The binder covers a stretch of ADAMTS-like protein 3 that takes in strands, their neighbouring loops and a short helix, a surface mixing aromatic, aliphatic and charged side chains. The binder itself is a helical miniprotein of 83 residues.

Target sequence: ASRMTGSDEHGDSGWDAWGTWSDCSRTCGGGASYSLRRCLNGGNCEGKNIRYRTCSNMDCPVESGDFRAQQCSAHNDIRYQGMVYEWIPVPYEPSAACALRCQARGRSLTVELAPKVLDGTRCRADALDMCISGVCQVRY

Starting binder: MSELQRLLEEFLRDPNSKVPEILDYLRREFQRYVDAGDAAGKERVLKLAEGIKALKMERIKNPTRKRIVKQQFADIFQEMYGQ

Here is the predicted structure of the unmutated complex.
């Protein structure tokens, strides 16, 4: 196949080329990486500017603990309304499964510490479905 | 968008050395949106620039927290450049 030289007047979709794949969101237990592209056609192009790929599919060591719990506890040293807390995950809620909702240990305080969990977080503890970009996805 | 993705990743690794580069990139993108008459794009660039100036990445030591912040900025960049 012949190589095209440097022209983009052909108007293929208005999209720039896909970027390099990001690092995987996890090192084990099944994560995702993404690749981005920019719309060059005045900001309005057909289709998605992001694509995902699964990665790091080997099991985690048992002592690693729960990935969602790690995300909650990663906020333990950050002040919330002037106080620090020990954050633990809330029980599964279908409408908010991919938001990072955490409860302060020993308190009736529940906070959405991030609008989305990290890609690769299981939608619920005993499921294979994972959150990608805040949406619970069935994975093959 | 390899430039955008690369700048985001470099920013998150070394924000003290990359804040001027990222803000410079956003300034150029701001002008592009002004030239195109895209008020929504202009507002998103300003919001991202404010977020970067307010971010205190050097205070975040936890690797999981860094990943969460990195993903949040990637989401903003995706929204800004996917339109």
């Amino acid at each position: 196949a012949s190589r095209m030289t440097g022209s983009d007047e052909h108007g293929d979709s208005g999209w720039d080329a896909w970027g390099t794949w990001s690092d995987c969101s996890r090192t084990c237990g099944g994560g995702a990486s993404y690749s981005l592209r920019r719309c060059l056609n005045g900001g309005n192009c057909e289709g998605k500017n992001i694509r995902y790929r699964t990665c790091s599919n080997m099991d985690c060591p048992v002592e690693s603990g729960d990935f969602r719990a790690q995300q909650c506890s990663a906020h333990n040293d950050i002040r919330y309304q002037g106080m620090v807390y020990e954050w633990i995950p809330v029980p599964y809620e279908p409408s908010a499964a991919c938001a990072l909702r955490c409860q302060a240990r020993g308190r009736s305080l529940t906070v959405e510490l991030a609008p989305k969990v990290l890609d690769g977080t299981r939608c619920r503890a005993d499921a294979l479905d994972m959150c990608i970009s805040g949406v619970c996805q069935v994975r093959y | 968008m390899s430039e955008l993705q690369r700048l985001l990743e470099e920013f998150l690794r070394d924000p003290n050395s990359k804040v001027p580069e990222i803000l410079d990139y956003l300034r150029r993108e701001f002008q592009r949106y002004v030239d195109a008459g895209d008020a929504a794009g202009k507002e998103r660039v300003l919001k991202l620039a404010e977020g970067i100036k307010a971010l205190k990445m050097e205070r975040i030591k936890n690797p999981t927290r860094k990943r969460i912040v990195k993903q949040q900025f990637a989401d903003i960049f995706q929204e800004m450049y996917g339109q």

All structures and outcomes here are computed, not measured. Substitutions are always in the binder, and each mutant is made from and compared with the working design, the best so far.

Problem. Is the Asn62Leu mutant predicted to bind worse?

Solution. Yes, and it is dropped. Either side chain rests on target Ala74, so the hydrophobic leucine finds nothing new, while binder Asp75 stops packing against target Lys116. Asparagine may better suit this loop leading into helix 4.

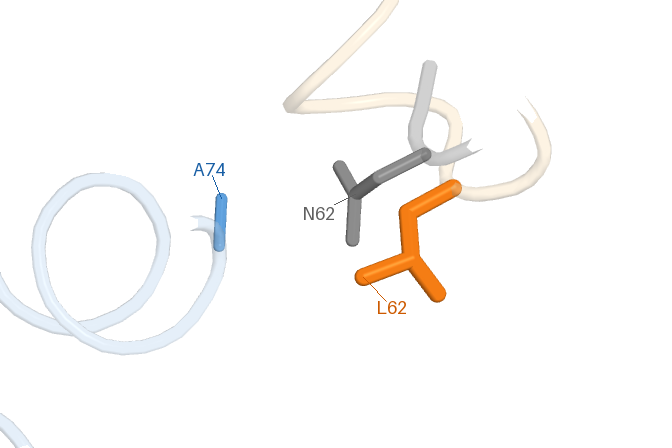
Asn62Leu beside target Ala74, with the old side chain gray, the new one orange and target residues blue. Dashes in these pictures mark polar contacts in a single prediction; some don't hold up in repeat predictions, and the text doesn't count them.

Problem. What does Thr64Ile/Arg67Gln/Gln71Arg/Ile76Leu do to predicted binding?

Solution. Binding increases, and this becomes the working design. All four positions lie in helix 4. Arg71 trades glutamine's backbone hydrogen bonds and Leu118 packing on the target for a salt bridge to Asp119, a hydrogen bond to Tyr52 and packing on Tyr34. Ile64 covers target Gln71 and Ala74, as threonine did. Gln67 stays on target Leu118 but here loses the bond to Ser25, and position 76 has no steady contact. The substitutions come together, so none can claim the gain.

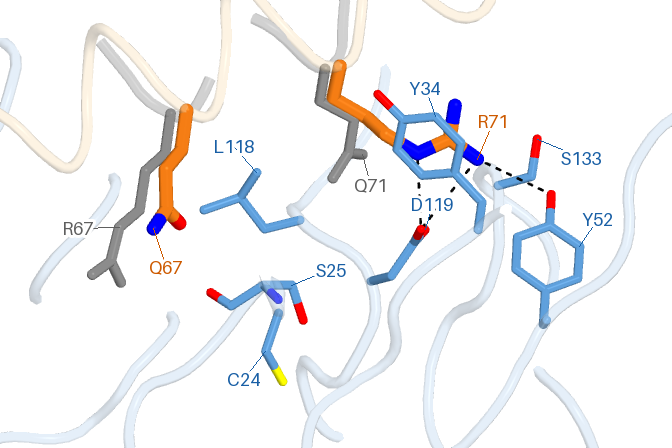
Gln71Arg and Arg67Gln near target Ser25, Tyr34, Tyr52, Leu118 and Asp119.

Problem. Is Arg65Lys a predicted improvement or a regression?

Solution. A regression, so arginine stays. In helix 4 it lies across target Ala74, His75 and Ile78. Lysine keeps Ala74 and gains a salt bridge to target Asp77, but leaves the other two. The broad guanidinium group seems to offer packing that charge alone cannot replace.

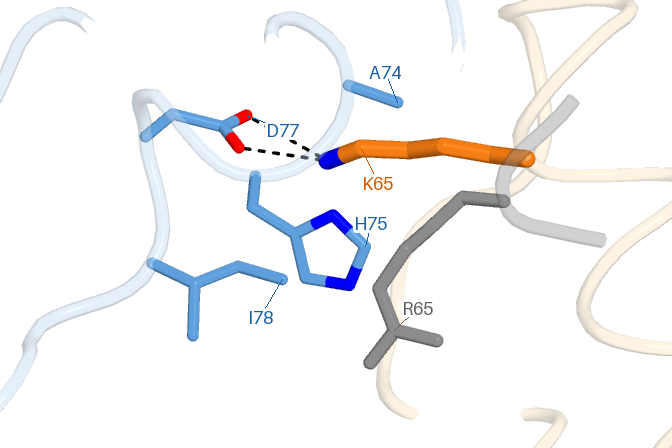
Arg65Lys with target Ala74, His75, Asp77 and Ile78.

Problem. Should we expect Arg13Gln/Gln67Lys/Arg71Gln/Leu76Met to bind worse?

Solution. No, about equally, and the working design stands. Position 13 in helix 1 loses its hydrogen bond to target Thr20. Gln71 gives up the salt bridge and returns to the backbone of target Val117 and Asp119. Lys67 still meets target Leu118, and Met76 has no steady partner. Losses and gains may be cancelling.

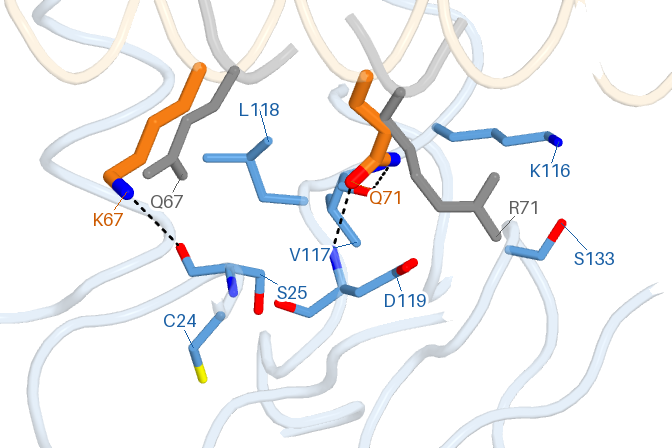
Arg71Gln and Gln67Lys near target Ser25, Val117, Leu118 and Asp119.

Problem. Suppose Glu9Lys/Gln72Glu is introduced. What happens to predicted binding?

Solution. It decreases, and the pair is discarded. Glu9 in helix 1 packs on target Gly19 and hydrogen-bonds to the Thr20 backbone, whereas lysine makes no lasting contact. Position 72 only grazes the target either way. Losing the carboxylate at 9 is a plausible cause, though it is not isolated.

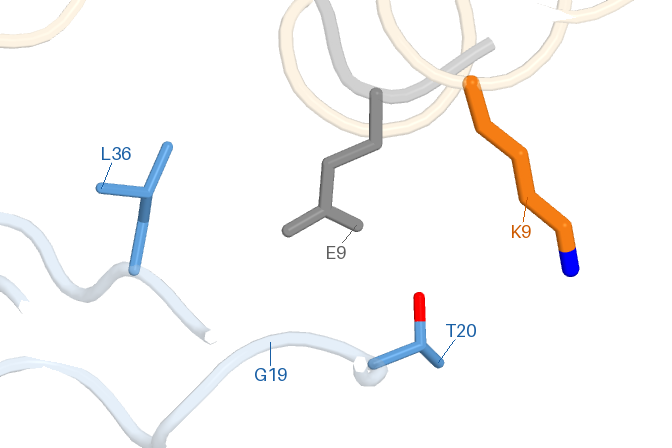
Glu9Lys near target Gly19, Thr20 and Leu36.

Problem. Does Leu46Ile improve or worsen predicted binding?

Solution. It improves it and is carried forward. Neither residue at this helix 3 position holds a contact with the target, so the interface does not explain the gain.

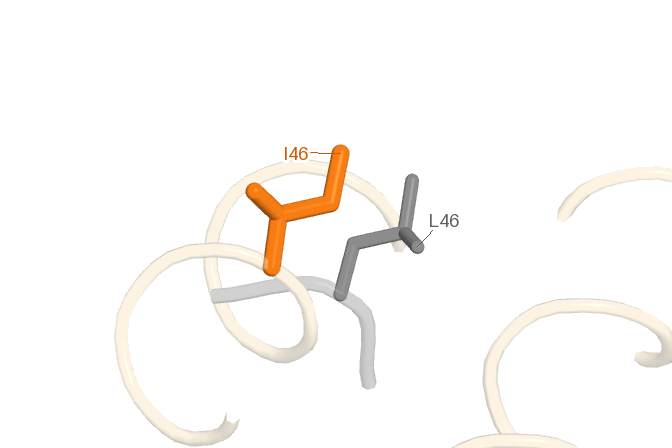
Leu46Ile, with no target residue close enough to draw.

Problem. Is Met80Phe expected to weaken binding?

Solution. No, it strengthens it and joins the working design. Methionine, late in helix 4, has no steady contact, but phenylalanine packs on target Arg38. An aromatic ring is a good partner for arginine's flat, charged end, which may account for the gain.

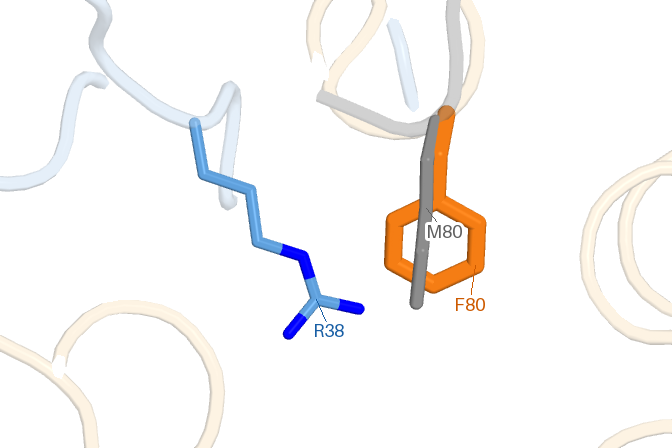
Met80Phe beside target Arg38.

Problem. How does predicted binding respond to Gln67Arg?

Solution. It stays put, and glutamine is retained. In the current model both residues hydrogen-bond to the backbone of target Ser25 and pack on Leu118. A long polar side chain appears sufficient, with or without charge.

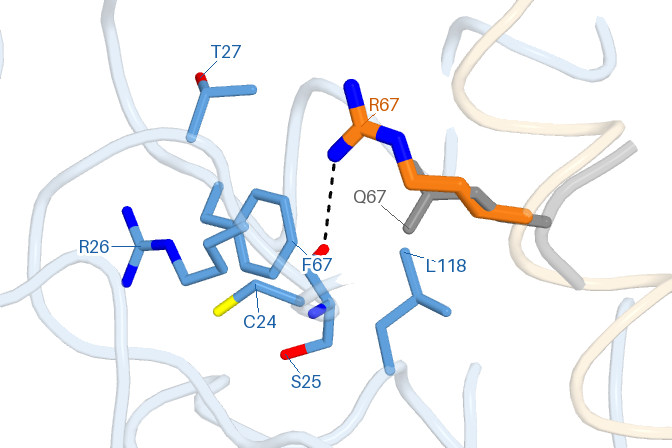
Gln67Arg near target Ser25, Arg26 and Leu118.

Problem. Is Tyr81Trp a step forward or back for predicted binding?

Solution. A step back, so tyrosine stays. At the end of helix 4 it packs on target Leu36, Arg37 and Arg38 and bonds backbone to backbone with Cys39. Tryptophan loses Leu36, and binder Phe80 and Gly82 lose their contacts with target Arg38 and Asn49. The larger ring probably unsettles its neighbours.

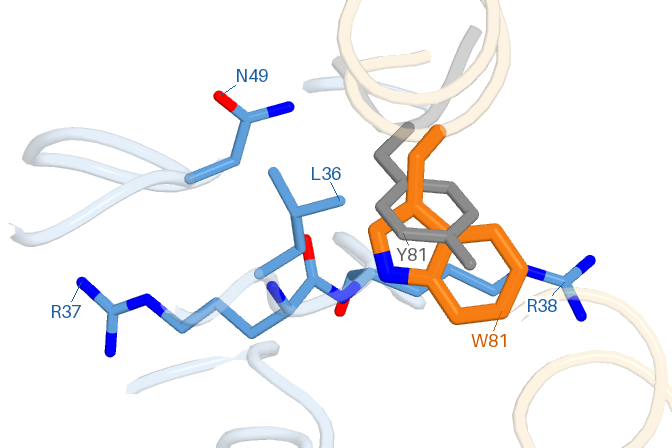
Tyr81Trp with target Leu36, Arg37, Arg38 and Asn49.

Problem. Is Arg65Ser/Gln67Phe/Phe80Asp/Gln83Leu predicted to bind worse?

Solution. Yes, far worse, and it is dropped. The binder shifts on the target. Ser65 only brushes target Ala74, and Phe67 packs on target Ser25 and Leu118 without the hydrogen bond. Asp80 leaves target Arg38 despite its opposite charge, and the terminal Leu83 leaves target Trp15. The blame cannot be divided among them.

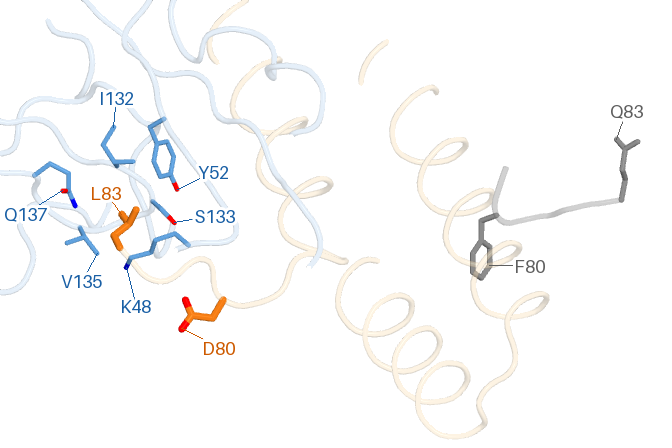
Gln83Leu and Phe80Asp, with the old binder laid onto the new pose, near target Lys48, Tyr52, Ile132 and Val135.

Problem. What happens to predicted binding with Ile64Asn/Arg65Trp/Asp75Gln/Tyr81Asp?

Solution. It falls steeply, and the working design stands. The mutant cannot be placed reliably on the target, so its contacts are unknown. It replaces the residues that pack on the target helix, the acid paired with target Lys116 and the ring on target Leu36 and Arg38. Disturbing both ends of helix 4 may leave too little to hold it.

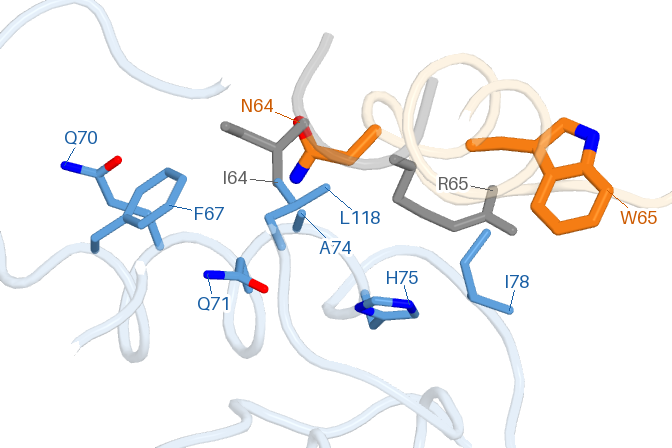
Ile64Asn and Arg65Trp, laid onto the earlier design's pose, near target Gln71, Ala74, His75 and Ile78.

Problem. Is Gln5Lys/Arg65Ala/Ala74Lys/Gln83Ile a predicted improvement or a regression?

Solution. Neither: it performs on par, in a shifted pose, and is not adopted. Lys5 loses glutamine's bonds to the backbone of target Ala17 and Leu36, Ala65 leaves the target helix, and Ile83 leaves target Trp15. Lys74 in helix 4, however, extends alanine's packing on target Tyr34 to Ile50, hydrogen-bonds to Tyr52 and pairs with Asp119. Those gains may offset the losses.

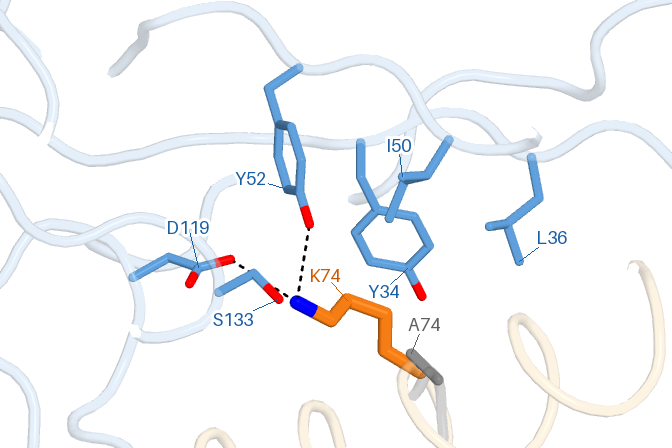
Ala74Lys among target Tyr34, Ile50, Tyr52 and Asp119.

Problem. Is the Gln78Phe mutant expected to bind worse?

Solution. Yes, so glutamine stays. From helix 4 it packs on target Leu36, Asn49 and Ile50, bonding to Asn49 through both backbone and side chain. Phenylalanine adds target Tyr34 but loses the side-chain bond and the packing on Asn49. Extra hydrophobic surface apparently does not repay that loss.

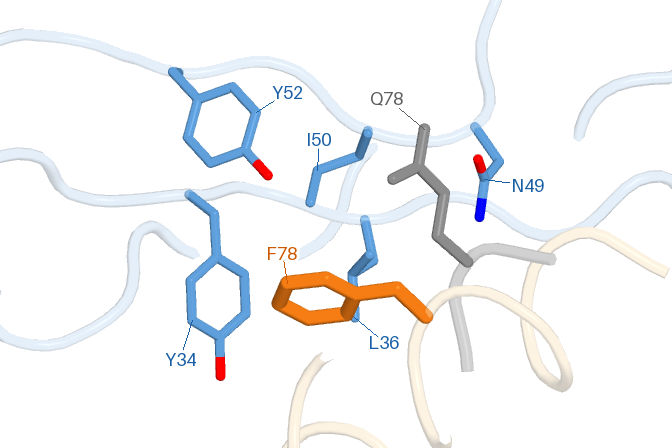
Gln78Phe with target Tyr34, Leu36, Asn49 and Ile50.

Problem. Suppose Arg71Ile is introduced. What happens to predicted binding?

Solution. It holds steady, and arginine is retained. Isoleucine abandons target Tyr34, Tyr52 and Asp119 and packs on Leu118 instead. The salt bridge thus seems dispensable when a hydrophobic contact takes its place.

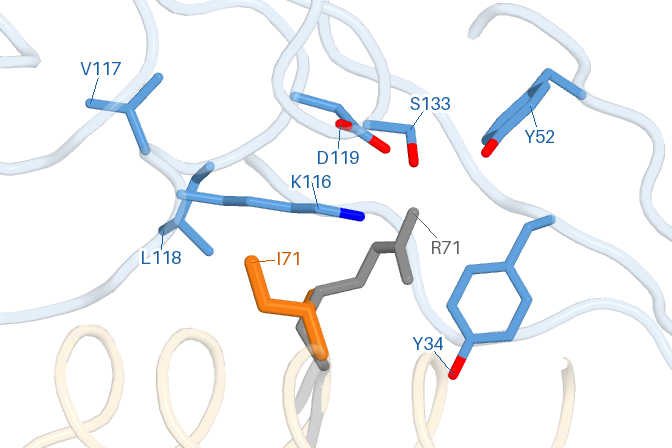
Arg71Ile near target Tyr34, Tyr52, Leu118 and Asp119.

Problem. Does Lys18Asn/Phe73Ala improve or worsen predicted binding?

Solution. It improves it, giving a new working design. Neither position 18, in a loop, nor 73, in helix 4, has a steady target contact before or after. Binder Glu9 gains packing on target Thr20, while Ser2 and Gln5 lose bonds to target Asp16 and Ala17. These changes offer no clear explanation.

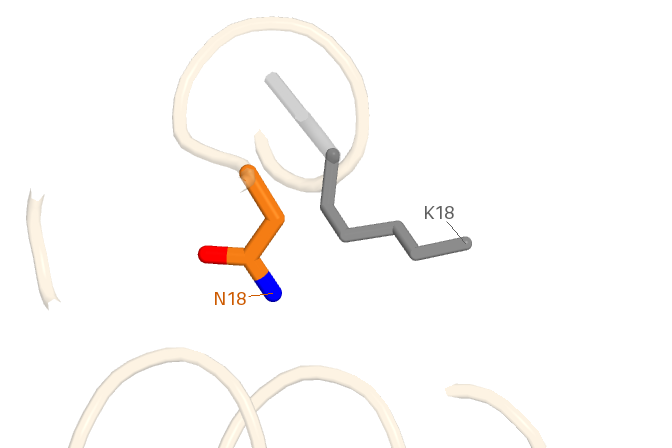
Lys18Asn, with no target residue close enough to draw.

Problem. Is Gln78Asn predicted to weaken binding?

Solution. Yes, greatly, and it is discarded. Asparagine keeps the hydrogen bonds to target Asn49 and the packing on Leu36 and Ile50, but no longer packs on Asn49. Binder Glu9 also loses contacts with target Thr20, and Glu29 its salt bridge to target Arg38. The shorter side chain may satisfy its bonds only by pulling the binder out of position.

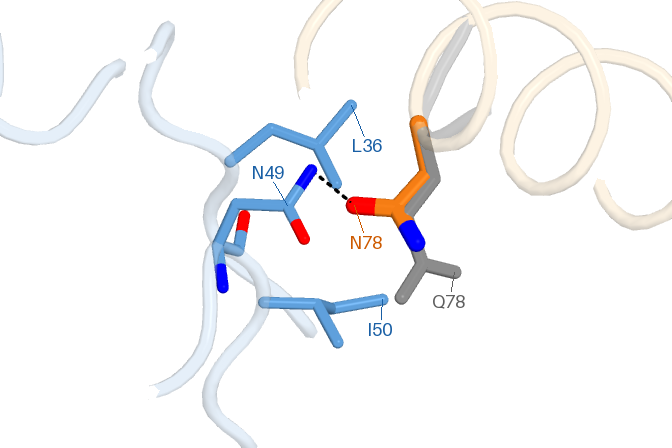
Gln78Asn with target Leu36, Asn49 and Ile50.

Problem. What does Arg71Gln alone do to predicted binding?

Solution. Binding decreases, so arginine stays. Glutamine exchanges target Tyr34, Tyr52 and the Asp119 salt bridge for Leu118 packing and backbone bonds to Val117 and Asp119. Since isoleucine is tolerated, lost charge cannot be the whole reason. Glutamine may offer neither arginine's reach nor isoleucine's hydrophobicity, and its companions in the earlier mutant may have masked the cost.

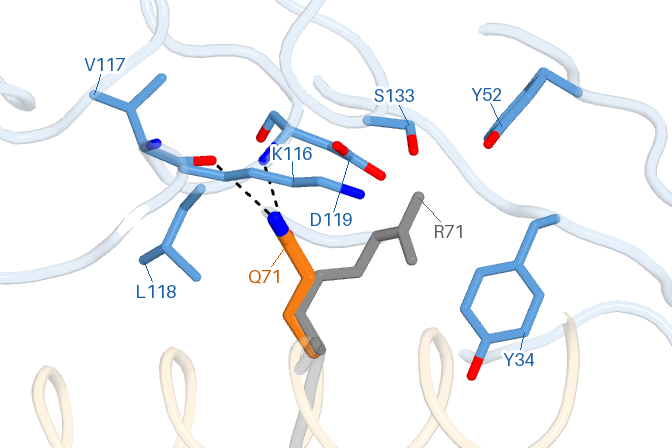
Arg71Gln near target Tyr34, Tyr52, Val117, Leu118 and Asp119.

The best design overall carries Lys18Asn/Leu46Ile/Thr64Ile/Arg67Gln/Gln71Arg/Phe73Ala/Ile76Leu/Met80Phe. It is predicted to bind far better than the start, with a confidently modelled interface.

Final binder: MSELQRLLEEFLRDPNSNVPEILDYLRREFQRYVDAGDAAGKERVIKLAEGIKALKMERIKNPIRKQIVKRQAADLFQEFYGQ

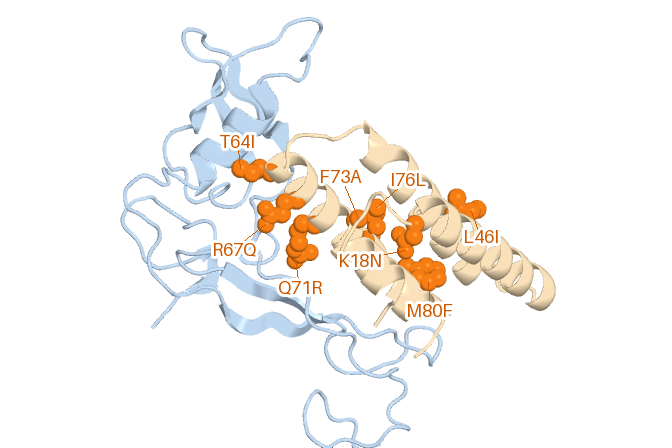
The final complex, with the target pale blue, the binder pale orange and side chains that differ from the start as orange spheres.

The predictions favor a binder whose helix 4 carries the interface. At one end, binder Ile64 and Arg65 pack on the target helix, and a long polar residue at 67 reaches target Ser25 and Leu118. In the middle, position 71 suits arginine facing target Tyr34, Tyr52 and Asp119, or isoleucine on Leu118, while binder Asp75 pairs with target Lys116. At the other end, Gln78 supplies an amide of suitable length for target Asn49, and Phe80 and Tyr81 set aromatic rings against target Arg38. Binder Glu9 and Glu29 add polar support at target Thr20 and Arg38.

The predictions disfavor leucine at 62, lysine at 65, glutamine at 71 as a lone change, asparagine or phenylalanine at 78, tryptophan at 81, and stripping contacts from both ends of helix 4 at once. Positions off the interface also deserve testing, since some predicted gains arise there.